# Editing a minibinder against bacterial DNA gyrase subunit B

Target, bacterial DNA gyrase subunit B (possibly a single domain): MKPLLFVITLVFAYPSYAIDFEKYKYVIITENECENIVSAIEKFEMLREYENLKAPNKQHNKCGIRYDGKLGCISITESSEALEENISFFENDPKWNSIATAMWNDCGVEYFGFERESISFE

Starting minibinder, 67 residues: MSRAEEIGRDVLVENGVDEKQAVSLAAIIASFLRRSFPDVDLDDLTDDEEQNVRQDAFDFVDLGREQ

The site is largely a strand surface of the target, with hydrophobic Val27, Ile29, Ile74, Ile76 and Ile119 alongside charged Lys62, Arg66 and Glu117. Its loops add Phe21, Tyr67 and Phe121. The binder meets it mainly with helices 2 and 3. All structures and outcomes here come from computation, not experiment.

## 1. L63W

The binder's Leu63, in helix 3, packs against the target's Ile19, His60, Asn61, Lys62, Ile74 and Ile76. L63W is predicted to impair binding. The candidate has no reliable docked position, perhaps because the indole is too bulky for such an enclosed spot.

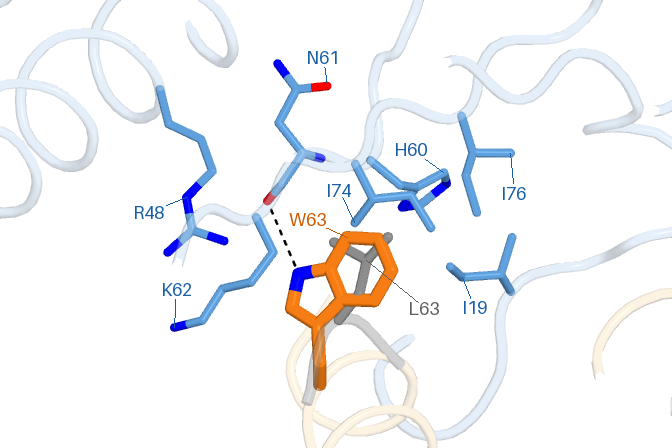
L63W near the target's His60, Ile74 and Ile76, with the old side chain gray, the new one orange and target residues blue. In every panel, a dashed line is a polar contact in that particular model; the discussion ignores those that don't recur across predictions.

## 2. Q51N

The binder's Gln51, in helix 3, rests on the target's Tyr67. Put simply, Q51N should leave the binder sticking about as tightly as before. The shorter amide still reaches that ring, and the current lead stays.

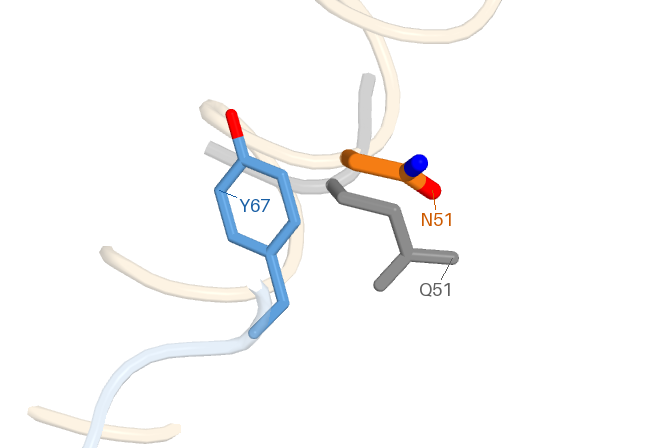
Q51N beside the target's Tyr67.

## 3. I28L

In helix 2, the binder's Ile28 touches the target's Val27, Ile119 and Phe121. With I28L, predicted affinity increases, and this candidate becomes the current lead.

Leucine keeps the target's Val27 and Ile119, gives up Phe121 and reaches Ile29, Glu117 and Ser118. Branching farther from the backbone probably lets it spread across the strands. The gain comes despite polar contacts lost elsewhere, including the salt bridge from binder Glu66 to target Lys62.

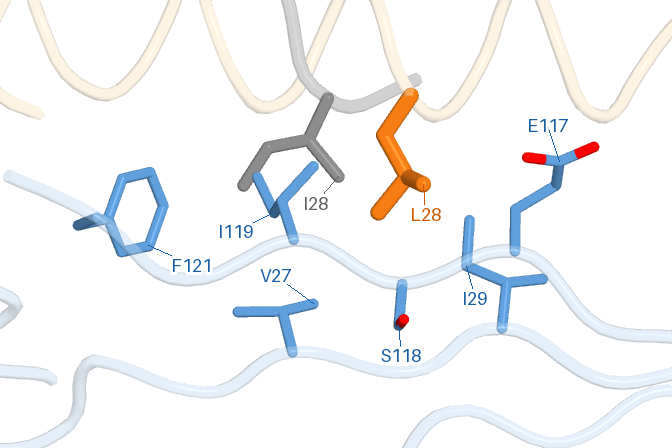
I28L among the target's Val27, Ile29, Ile119 and Phe121.

## 4. S24G

The binder's Ser24, in helix 2, lies against the target's Phe121. For the S24G variant, computed affinity improves, and the edit is kept.

Glycine only grazes the target's Ile119 and Phe121, while binder Glu66 regains its salt bridge to target Lys62. Removing the side chain may let the helix settle differently, but the local contacts do not explain the gain.

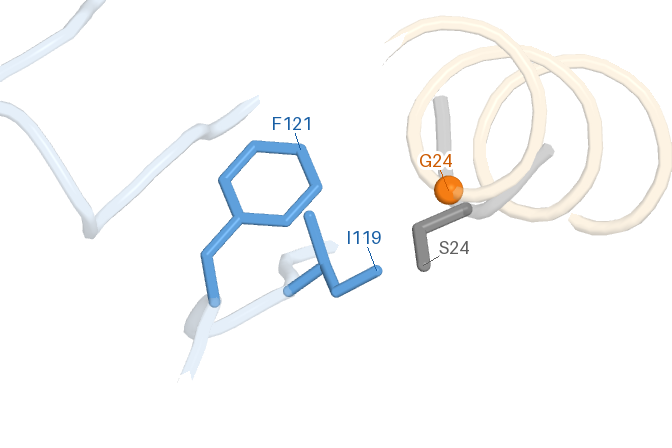
S24G near the target's Ile119 and Phe121.

## 5. N52Q

In the current lead, Asn52 of helix 3 packs against the target's Tyr67. The thing to know about N52Q is that it greatly strengthens the modelled interaction, so it is carried forward.

Glutamine contacts the target's Arg66 and Tyr67 and hydrogen bonds to the Tyr67 backbone, a bond that binder Gln55 gives up. The extra methylene probably brings the amide within comfortable reach. Binder Phe37 also meets target Tyr67, and binder Asp59 and Asp62 form salt bridges with target Lys62.

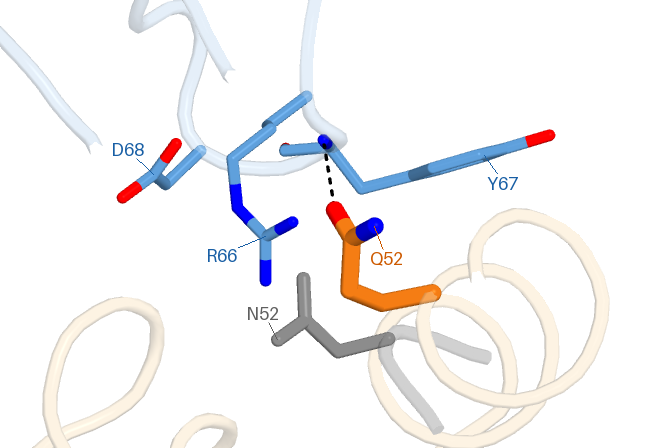
N52Q beside the target's Arg66, Tyr67 and Asp68.

## 6. G16M/S36H/R65N

The binder's loop residue Gly16 and helix 3 residue Arg65 just brush the target's Tyr17 and Ser16, respectively. Binder Ser36, in helix 2, hydrogen bonds to the target's Glu31 and Arg66 and touches Asp68. Once G16M/S36H/R65N is in the sequence, expected affinity is much lower.

No dependable complex emerges. Histidine may disrupt the serine's hydrogen bonds, or the loop may need glycine's flexibility, but the edits cannot be separated.

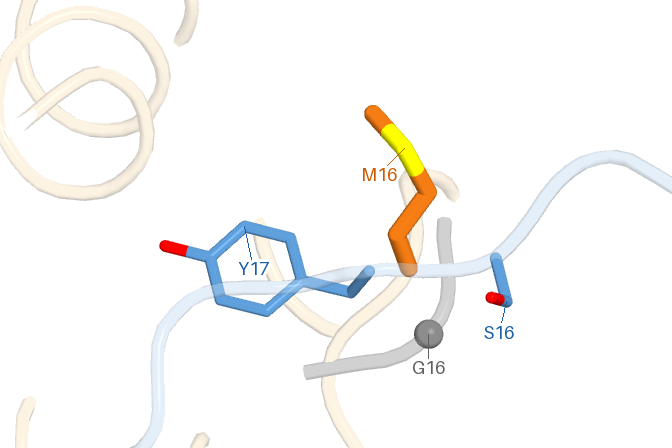
G16M near the target's Ser16 and Tyr17, with the variant laid onto the earlier design's pose.

## 7. L28H

The binder's Leu28 covers the target's Val27, Ile29 and Glu117 through Ile119. L28H is predicted to impair binding severely. The model cannot place this candidate with confidence, plausibly because a polar ring suits the largely hydrophobic patch poorly.

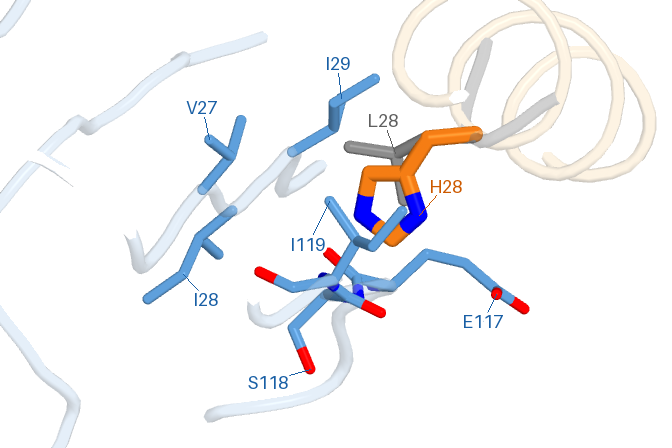
L28H near the target's Val27, Ile29 and Ile119, with the variant overlaid on the earlier design's pose.

## 8. L28I

L28I restores the binder's original residue over that same patch, now alongside Gly24 and Gln52. Put simply, the binder is expected to stick far less tightly.

Isoleucine retains only the target's Glu117 and Ile119, and binder Phe37 and Gln55 lose target Tyr67. Since the two isomers are similarly hydrophobic, shape is the likely difference.

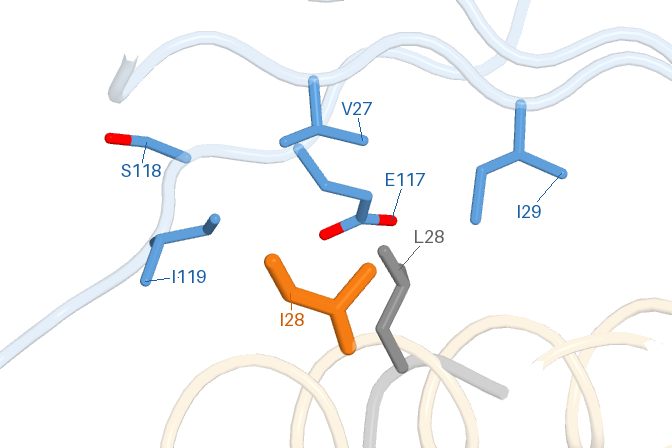
L28I among the target's Val27, Ile29, Glu117 and Ile119.

## 9. F60W

The binder's Phe60, in helix 3, sits on the target's Val27, Ile29, Ile74 and Ile76, and its backbone hydrogen bonds to target Tyr17. With F60W, affinity is predicted to fall sharply.

Tryptophan keeps these contacts except Ile29. Binder Leu63 loses target Ile76, and binder Ser31 loses its hydrogen bond to target Glu117. The larger ring probably unsettles the packing of both helices.

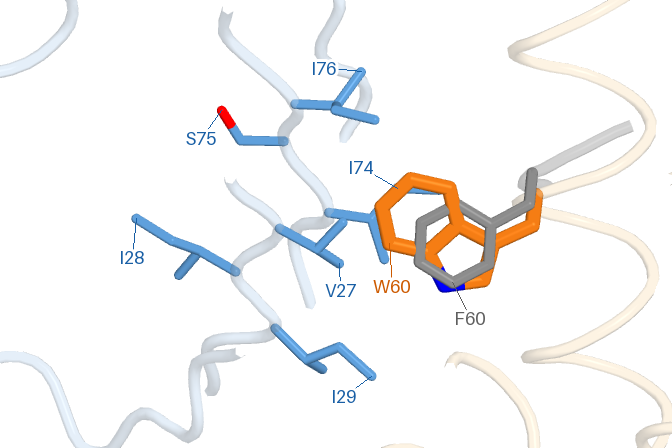
F60W over the target's Val27, Ile29, Ile74 and Ile76.

## 10. L28I/V61A/L63M

Binder Leu28 covers the target's Val27/Ile29 patch, Val61 in helix 3 skims target Tyr17, and Leu63 contacts the target's His60 through Lys62, Ile74 and Ile76. For the L28I/V61A/L63M variant, computed affinity declines steeply.

Its placement on the target is uncertain. L28I is already very unfavorable alone, so the result says little about the other edits.

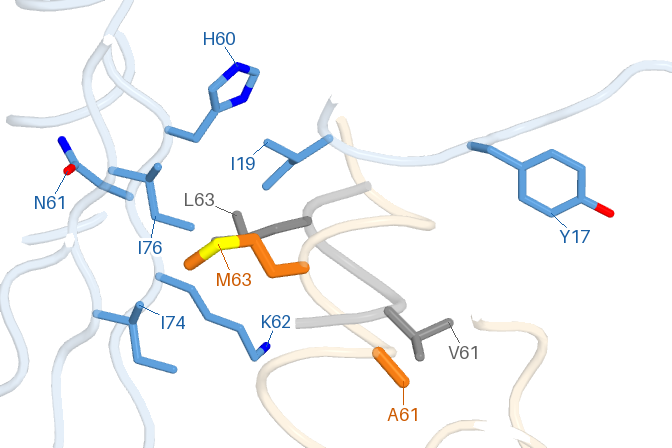
L63M and V61A near the target's Tyr17, His60, Ile74 and Ile76.

## 11. E66V

In the current lead, the loop residue Glu66 has no persistent contact with the target. E66V leaves the modelled interaction essentially alone. Valine finds no lasting partner either, and the edit is not kept.

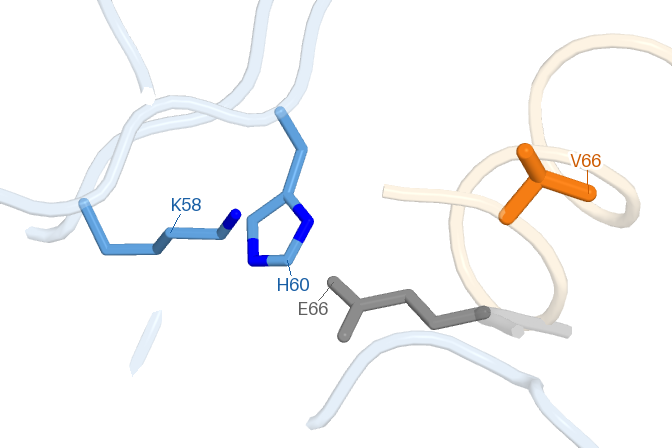
E66V near the target's Lys58 and His60.

## 12. L25V

The binder's Leu25, in helix 2, contacts the target's Phe21, Val27 and Phe121. Once L25V is in the sequence, predicted affinity is much lower.

Valine touches only Phe21, apparently too short to span the group. Binder Val17 and Phe60 gain contact with target Phe21, but Phe60 loses target Ile29.

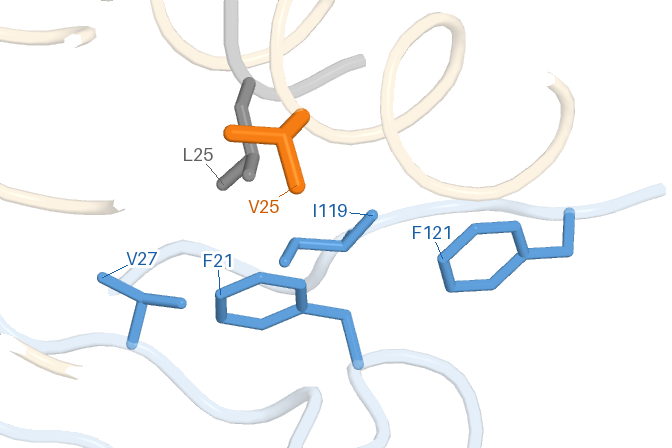
L25V beside the target's Phe21, Val27 and Phe121.

## 13. V11I/F32S/L63I

Binder Val11, in helix 1, makes no regular target contact. Binder Phe32, in helix 2, spreads over the target's Ile29 through Glu31, Arg66, Arg116 and Glu117, while binder Leu63 meets the target's His60 through Lys62, Ile74 and Ile76. V11I/F32S/L63I is predicted to improve binding and gives the new current lead.

Binder Ile11 stays off the interface, Ser32 keeps target Ile29 and Glu117, and Ile63 loses only target Ile76. Binder Arg35 gains a salt bridge to target Glu31 and binder Ser36 a hydrogen bond to target Asp68, although the salt bridges to target Lys62 disappear. Removing the phenyl ring may make room for the new polar pairs, but no single edit can be credited.

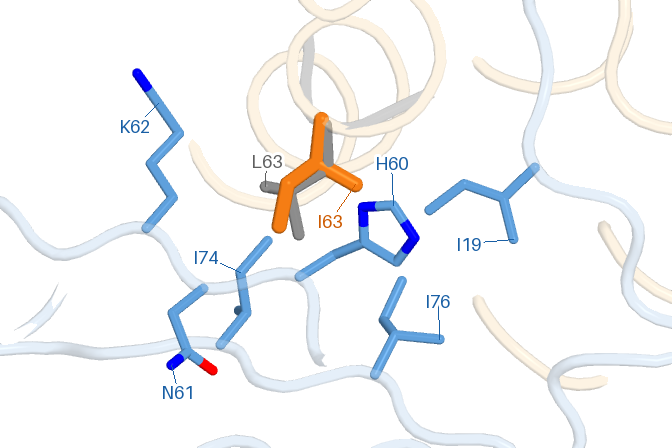
L63I among the target's His60, Lys62, Ile74 and Ile76.

## 14. E14L/Q21E/L28F

Binder Glu14, in helix 1, has no stable target partner. Binder Gln21, in helix 2, touches the target's Phe21 and Phe121, and Leu28 covers its usual strand patch. Put simply, E14L/Q21E/L28F should make the binder stick much less tightly.

Binder Leu14 remains out of contact, while Glu21 loses target Phe121 and sits near the like-charged target Glu22. Binder Phe28 adds target Ile28, but binder Leu25 comes off target Phe21 and Val27. Repulsion, crowding or both could be responsible.

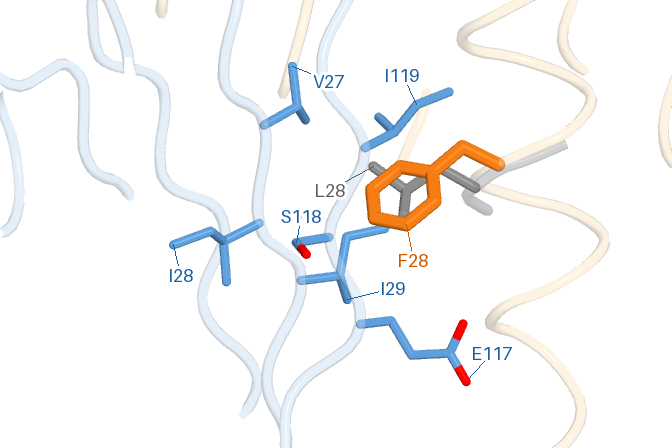
L28F over the target's Val27, Ile28, Ile29 and Ile119.

## 15. D48E

The binder's Asp48, in helix 3, leans on the target's Tyr67. With D48E, predicted affinity stays about the same. Glutamate keeps that contact, suggesting that either length fits, and the current lead is unchanged.

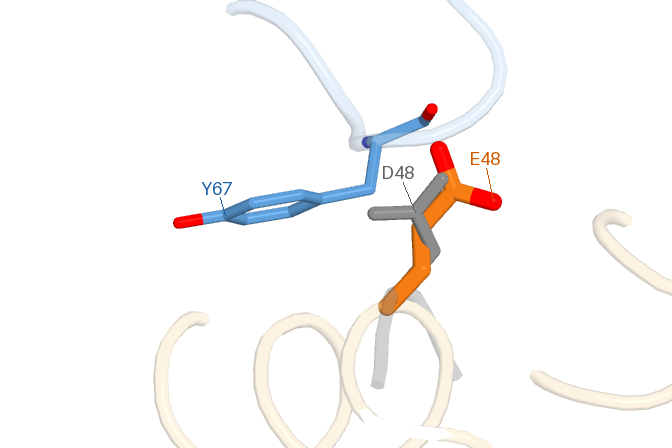
D48E beside the target's Tyr67.

## 16. Q21L/G24S/D56L

Binder Gln21 contacts the target's Phe21 and Phe121, and binder Gly24 grazes the target's Ile119 and Phe121. In helix 3, binder Asp56 forms a salt bridge with target Arg66. For the Q21L/G24S/D56L variant, computed affinity holds roughly steady, and the edits are not adopted.

Binder Leu21 keeps both aromatic partners, Ser24 meets target Phe121, and Leu56 packs against target Arg66 without the salt bridge. Gains and losses may cancel, so no edit is shown to be neutral alone.

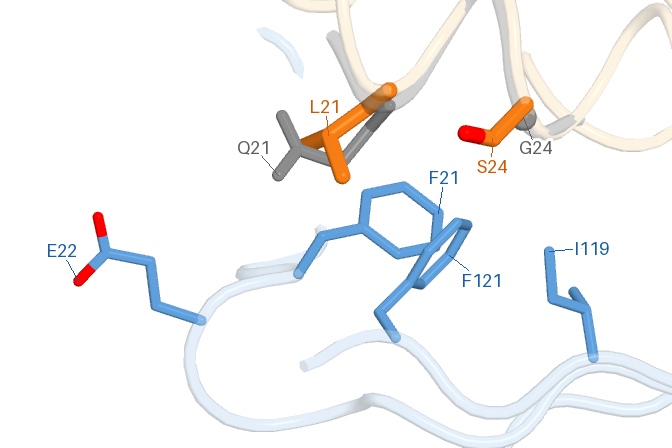
Q21L and G24S near the target's Phe21, Ile119 and Phe121.

## The best design

Candidate 13 is best overall, carrying V11I/S24G/I28L/F32S/N52Q/L63I. It has a confidently modelled interface and is predicted to bind far better than the start.

Its sequence: MSRAEEIGRDILVENGVDEKQAVGLAALIASSLRRSFPDVDLDDLTDDEEQQVRQDAFDFVDIGREQ

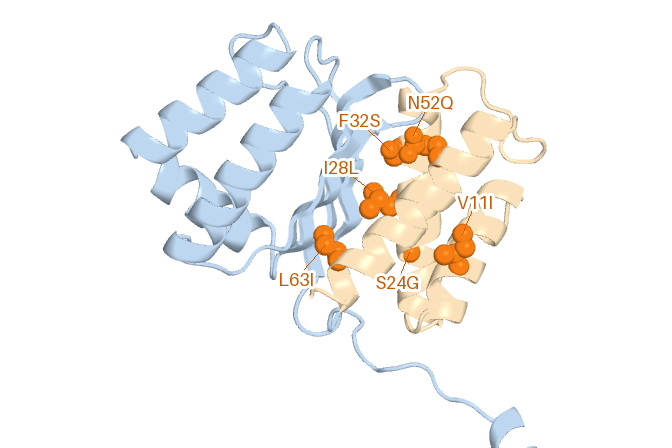
The whole final complex, with the target pale blue, the binder pale orange and side chains that differ from the start as orange spheres.

## What the target wants

The predictions favor closely fitted hydrophobic side chains over the target's Val27, Ile29, Ile74, Ile76 and nearby aromatic rings: leucine at binder positions 25 and 28, phenylalanine at 60, and leucine or isoleucine at 63. They also favor glutamine at binder position 52, which reaches the target's Tyr67 backbone, and more modestly glycine at 24. Serine at 32, near the polar contacts of binder Arg35 and Ser36, is supported only in combination. Binder positions 48, 51 and 66 tolerate the replacements tried.

The models argue against tryptophan at binder positions 60 and 63, valine at 25, and isoleucine or histidine at 28. Phenylalanine at 28 and a negative charge at 21 are also suspect, though neither is tested alone.